Scientist: The target is the probable chemoreceptor glutamine deamidase CheD, from bacteria: MQNIIDVNTGDVKVSCGGEVLRSLALGSCIAVVAYDPASGAGGIAHIMLPGMAPENARLSGTFYAEDAISNMLELFSEAGTDTGNLEVFLVGAANVLKRHDDTICEANINSVLKIMDEKGINVVSSFLGGTERKRVYLDTSSGSVFCSQGDDSDMITLRGPGQNADFVSYI

The starting minibinder is: SEEKYYEIIDTLATSAWEIAFLRENNNEKGAEDSKNGLLRYAEEKKDPSFQKRVKKGLKKVDKASLEEGFKLMDEYMKEV

Predicted structure:
Amino acid sequence: MQNIIDVNTGDVKVSCGGEVLRSLALGSCIAVVAYDPASGAGGIAHIMLPGMAPENARLSGTFYAEDAISNMLELFSEAGTDTGNLEVFLVGAANVLKRHDDTICEANINSVLKIMDEKGINVVSSFLGGTERKRVYLDTSSGSVFCSQGDDSDMITLRGPGQNADFVSYI
Amino acid sequence: SEEKYYEIIDTLATSAWEIAFLRENNNEKGAEDSKNGLLRYAEEKKDPSFQKRVKKGLKKVDKASLEEGFKLMDEYMKEV
């Protein structure tokens, strides 16, 4: 029986104990899912907002893309993980409100992708966009990453046994 | 359920940020579109308690500066 760790909005968690990390109700938020196949460490950053936390932010800066990703990488480093080995998967950024202008979804996607590119982090696969809320699971015991969307959706495997990563985005 | 609860609060909090941000950047049409999208989302949920909460929250966010919008967002997220 595996323990489940919820990674809620603005949270960052890293584990290597064989737990299942999950983020539910991914609307405009992006879950940054990271796994190190060499050590078995895995983590999720549940990002709500693009860019950096403003200086007047009262809550943890990990609601913001730059702060959350930096915090997650620190946690991986403290766990002894070489961040150069990380495989990253992006899930969320659903336009559930069906807005037609510059949306927080587009801002979140652009911010996270820019950070990944600047840091040289390998984004293996993504499940972003659309109008249906998403959810994602990382099983740290196997390195499996899978997600779904809406109320009646098939499970989509982003990382599984013997499967190479797929860069296809569903924006 | 818990997932539905998170979705409702998260949606209100991110809308508070987005509306304030768009107004700070002189995009009033975008801010109105975001507000109307949130109202439509609330109607689709068919939940009078959520609809009332959204309308009450929007009154505060609609008049907020960007700094006030961040504070409202923080308040909503503490309820989660």

All structures and binding outcomes here are computed predictions, and none has been measured.

The first variant changes E to Y at position 18, in the binder's first helix. What happens?

Colleague: E18 forms a salt bridge with the target's R99, lies against R99 and I104, and hydrogen-bonds to the I104 backbone. With tyrosine, predicted binding is essentially unchanged, so the starting design remains the incumbent. Y18 gives up the salt bridge but keeps the packing and the backbone bond, which suggests the charge is dispensable here.

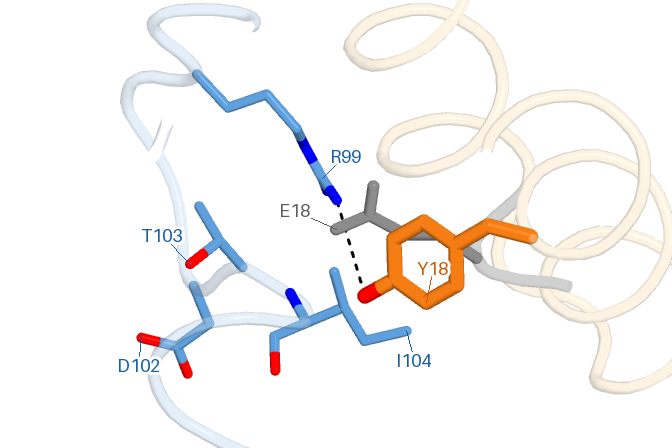
E to Y at position 18 near the target's R99, T103 and I104, with the old side chain gray, the new one orange and target residues blue. Dashes in these pictures mark polar contacts in a single prediction; the text follows the consensus of the predictions, so the two can differ.

Scientist: What about G to S at position 37, in the second helix?

Colleague: G37 only grazes the target's L97. The edit brings a predicted gain and is kept. S37 rests against L97, and the binder's M73 picks up the target's L59. A small side chain probably fills space that glycine leaves empty, and may also steady the helix.

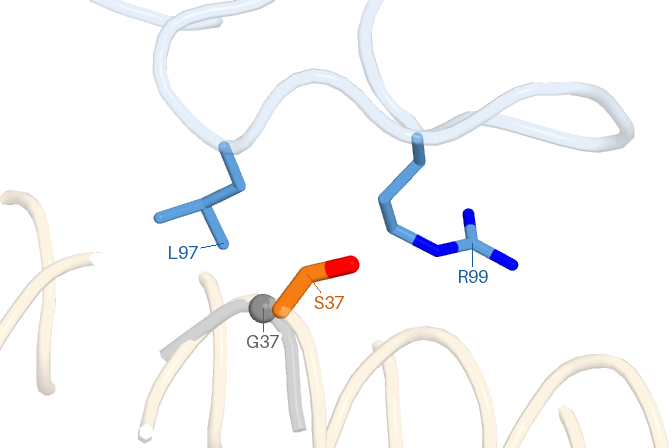
G to S at position 37, beside the target's L97 and R99.

Scientist: Next come K to D at position 4, G to K at 30 and D to S at 33, all together.

Colleague: Beforehand, K4 has no stable partner, G30 hydrogen-bonds through its backbone to the target's R99, and D33 pairs with that same arginine. The variant is predicted to bind more tightly and becomes the incumbent. D4 and the neighboring E3 both gain salt bridges to the target's R133, while the binder's D10 and T11 let go of it. S33 hydrogen-bonds to the target's D101, and K30 merely brushes that loop. An acid plausibly suits the arginine better than lysine does, but this variant cannot apportion the credit.

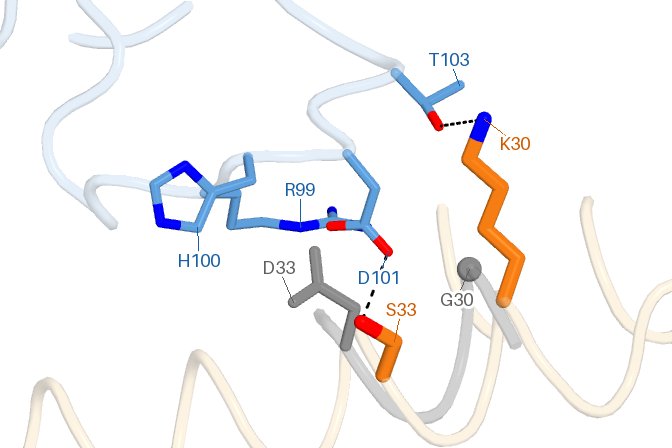
G to K at position 30 and D to S at 33, with the target's R99, H100, D101 and T103.

Scientist: And if D then becomes N at position 4?

Colleague: D4 holds that salt bridge to R133. The predicted loss is large, so aspartate stays. N4 finds no lasting contact, and the binder's E3 loses its hydrogen bond to the target's A25 backbone. Since asparagine is nearly the same shape, the negative charge is probably what matters.

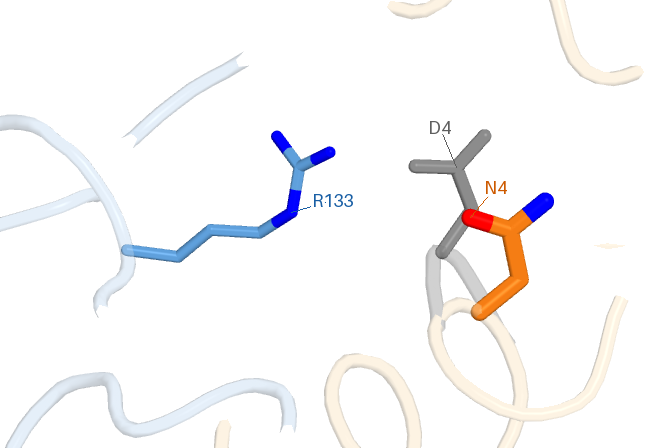
D to N at position 4, near the target's R133.

Scientist: How does A to Y at position 13 fare?

Colleague: A13, in the first helix, makes only glancing contact with the target's M48. The modelled interaction gets weaker, and the edit is dropped. Y13 lies against the target's M48 and L59, but the binder shifts, and its E3 loses its hold on A25 and its packing against R133. Accommodating the ring seems to cost more than the new contacts return.

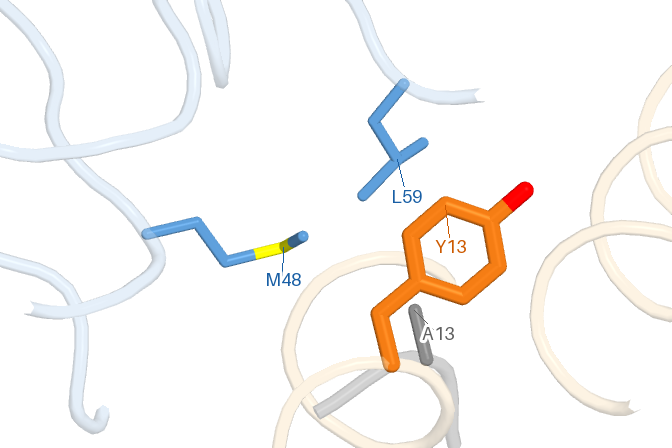
A to Y at position 13, with the target's M48 and L59.

Scientist: What does Y to W at position 41 do?

Colleague: Y41 leans from the second helix onto the target's L97. Predicted binding is reduced, so tyrosine stays. W41 still meets L97, but the binder's W17, M73 and M77 lose contact with the target's P50, L49 and M48, respectively. The larger ring may disturb how the helices sit on that hydrophobic patch.

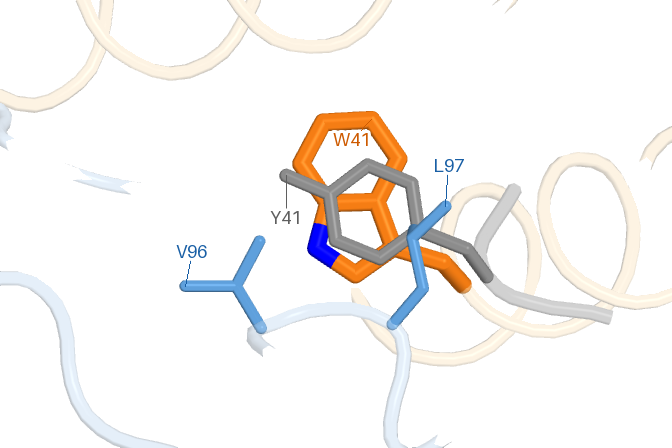
Y to W at position 41, beside the target's V96 and L97.

Scientist: Back at position 18, what about E to A?

Colleague: In the incumbent, E18 pairs with the target's R99 and hydrogen-bonds to T103 and the I104 backbone. This variant is predicted to bind more weakly and is set aside. A18 makes no steady contact. As tyrosine is tolerated in the starting design, the likely requirement is a side chain long enough to reach the target and hydrogen-bond there.

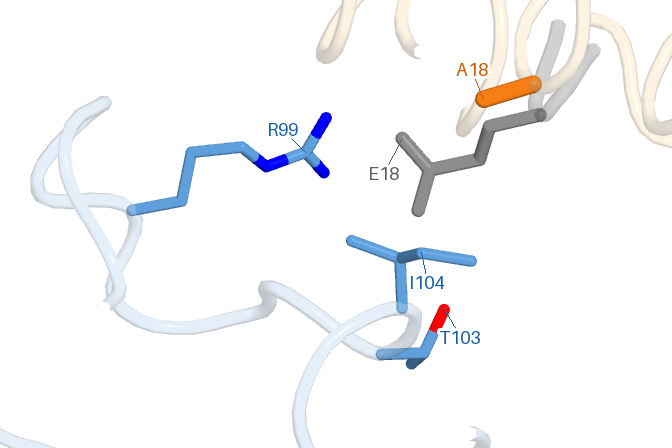
E to A at position 18, with the target's R99, T103 and I104.

Scientist: Next door, take W to I at position 17.

Colleague: W17 spreads across the target's L49, P50 and I104. Predicted binding stays about level, and the incumbent stands. I17 sits on M48 and L49 as the binder shifts. The binder's E3 leaves the target's L24 and A25, but its Y6 reaches A25 and its D10 pairs with R133. Isoleucine suits this nonpolar surface, and the exchanged contacts may roughly balance.

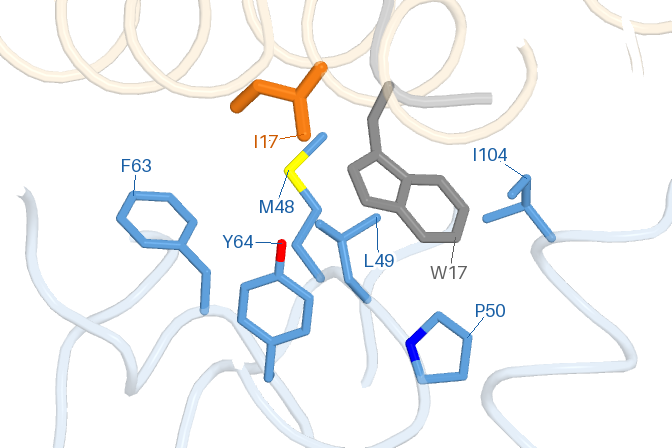
W to I at position 17, among the target's M48, L49, P50, F63, Y64 and I104.

Scientist: What comes of combining E to D at position 3, D to S at 4 and S to N at 15?

Colleague: E3 bridges to the target's R133 and R135, rests on L24 and A25, and hydrogen-bonds to the A25 backbone. D4 also pairs with R133, while S15 hardly reaches L97. The modelled interaction gets much weaker, and none of the edits is kept. No reliable binding arrangement emerges, so new contacts cannot be described. Losing the charge at position 4 is a plausible contributor, given the asparagine result, but the other edits are not separated out.

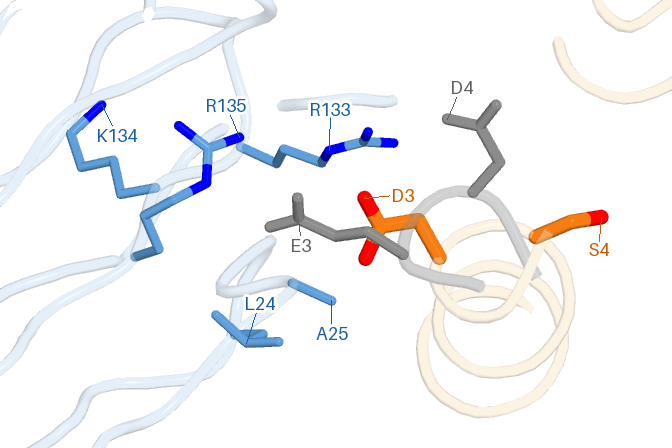
E to D at position 3 and D to S at 4, overlaid on the incumbent's pose near the target's L24, A25, R133 and R135.

Scientist: And A to L at position 13?

Colleague: Again the alanine just skims the target's M48. Leucine produces a large predicted loss and is not kept. L13 presses on M48, but the binder's E3 comes away from L24 and A25, and its E2 ends up near the target's like-charged D6. Both bulky replacements loosen E3, so this position probably has little room, though size alone cannot explain why leucine fares worse than tyrosine.

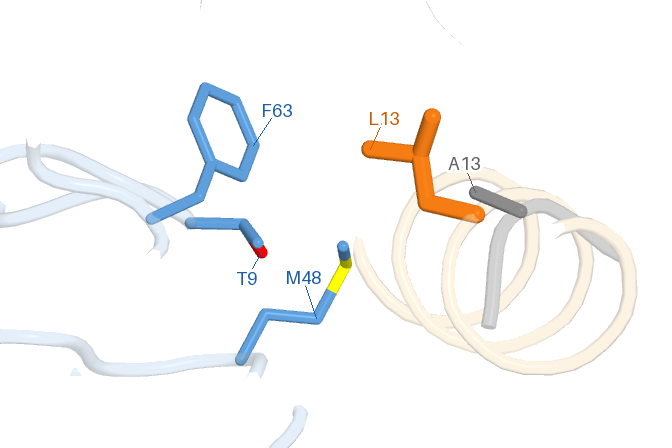
A to L at position 13, with the target's T9, M48 and F63.

Scientist: How about S to L at position 34, in the second helix?

Colleague: S34 hydrogen-bonds to the target's R99. Predicted binding is greatly improved, making this the incumbent. L34 lies against R99, while the binder's E7 and L38 gain packing on the target's V96 and L97. Arginine has a hydrocarbon stem below its charged tip, and covering it may be worth more than an exposed hydrogen bond.

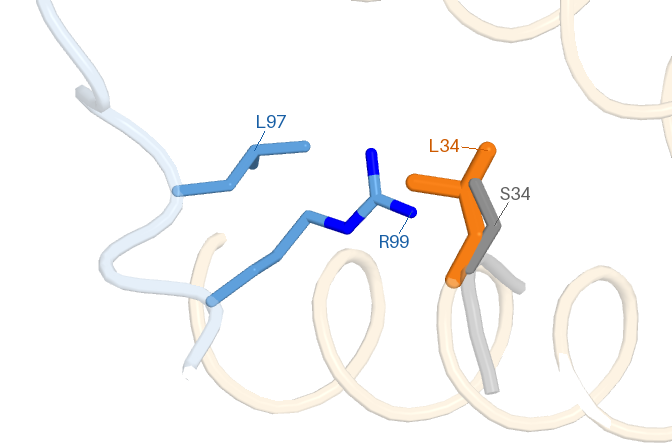
S to L at position 34, beside the target's L97 and R99.

Scientist: Now T to E at position 14, W to Y at 17 and L to I at 34, in one variant.

Colleague: T14 lightly touches the target's S28, M48, L49 and I104. W17 covers L49, P50 and I104, and L34 rests on R99. The variant is predicted to bind far more weakly, so the incumbent holds. E14 hydrogen-bonds to S28 and meets I104, Y17 keeps only L49, and I34 still touches R99. Placing a charge among nonpolar residues could be costly, as could the reduced coverage at 17, but no single edit can take the blame.

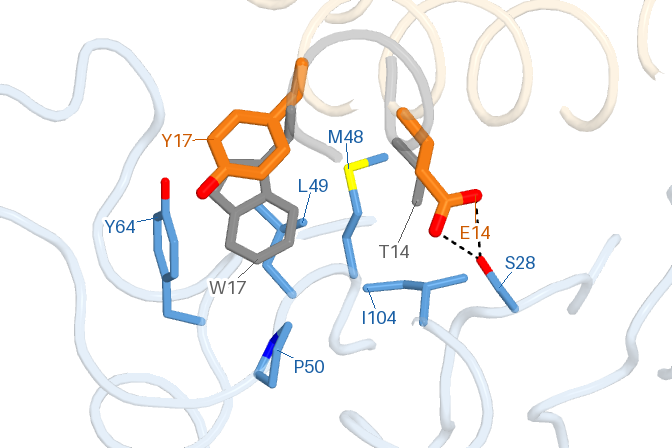
T to E at position 14 and W to Y at 17, with the target's S28, M48, L49, P50, Y64 and I104.

Scientist: What does W to Y at position 17 do alone?

Colleague: Replacing the tryptophan that spans L49, P50 and I104 gives a predicted loss, milder than the combined variant's, and W17 stays. Y17 has no persistent contact, and the binder's E7 and L38 slip off V96 and L97. Given that isoleucine is tolerated, nonpolar fit seems to matter more than having a ring.

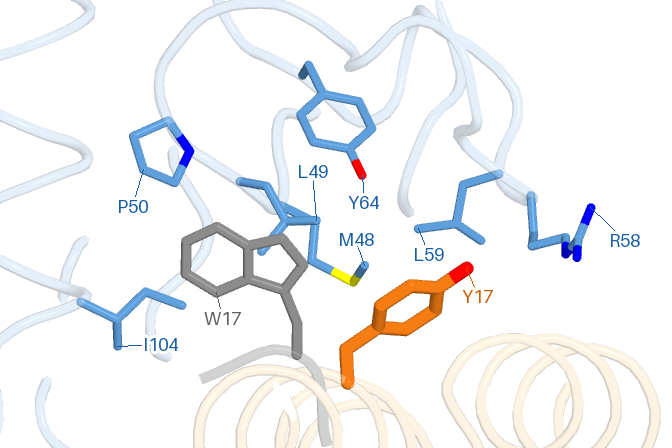
W to Y at position 17, near the target's M48, L49, P50, Y64 and I104.

Scientist: In the fourth helix, what about F to I at position 70?

Colleague: F70 sits against the target's P54. The modelled interaction gets stronger, and the edit is carried forward. Yet I70 only brushes the target's P54 and Y64, and the binder's L38 and M73 lose their packing on L97 and L59. The contacts do not explain this gain.

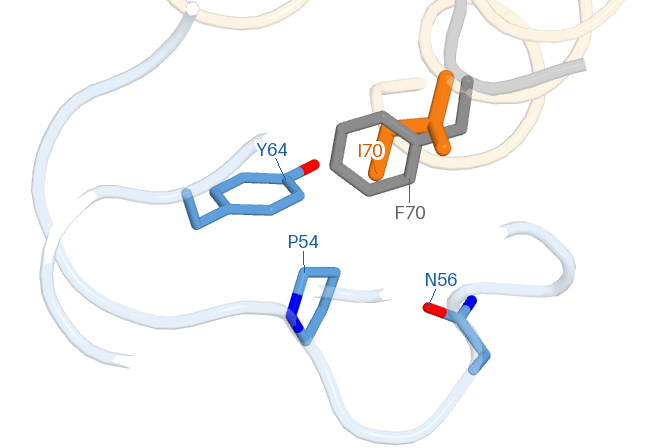
F to I at position 70, with the target's P54, N56 and Y64.

Scientist: And Y to W at position 41, on this incumbent?

Colleague: Y41 still rests on the target's L97. Predicted binding is reduced, and the edit is dropped. W41 keeps that contact and the binder's W17 gains a hydrogen bond to the target's Y64, but E18 loses its bond to T103. In both backgrounds, the extra bulk finds no new partner and seems to unsettle contacts elsewhere.

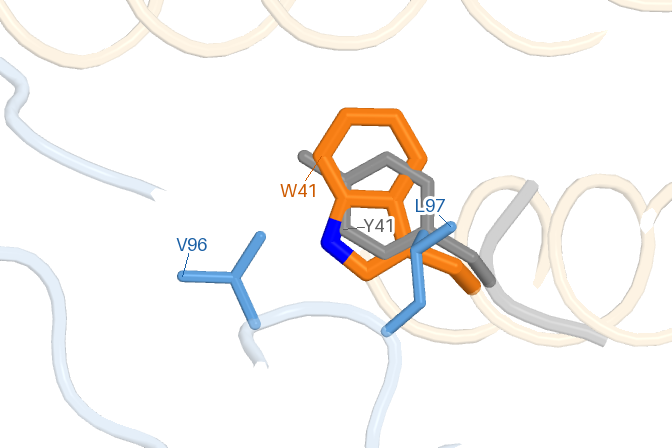
Y to W at position 41 in the later design, beside the target's V96 and L97.

Scientist: Which design comes out best overall?

Colleague: The incumbent carrying D4, K30, S33, L34, S37 and I70, which is predicted to bind far more tightly than the start, with a confidently modelled interface: SEEDYYEIIDTLATSAWEIAFLRENNNEKKAESLKNSLLRYAEEKKDPSFQKRVKKGLKKVDKASLEEGIKLMDEYMKEV

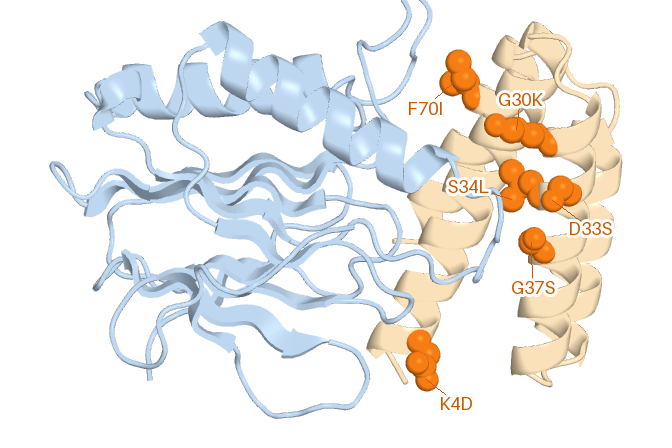
The final complex, with the target pale blue, the binder pale orange and the side chains that differ from the start as orange spheres.

Scientist: So what does this target want from a binder?

Colleague: The predictions favor acids early in the first helix, with E3, D4 and E7 facing the target's R133, and E3 also reaching R135. The target's nonpolar M48 and L49 region suits a small residue at binder position 13, a hydrophobic one at 17, and the methionines at 73 and 77. Position 18 does best with a long side chain that can hydrogen-bond near the target's T103 and I104. Along the target's L97 to D101 loop, the favored set is leucine at 34, serines at 33 and 37, and tyrosine at 41. Isoleucine is preferred to phenylalanine at 70, for unclear reasons.

The predictions argue against neutralizing position 4, adding bulk at 13, placing tyrosine at 17, trimming 18 to alanine or enlarging 41 to tryptophan. A new local contact can come at the expense of others, especially those of the binder's E3.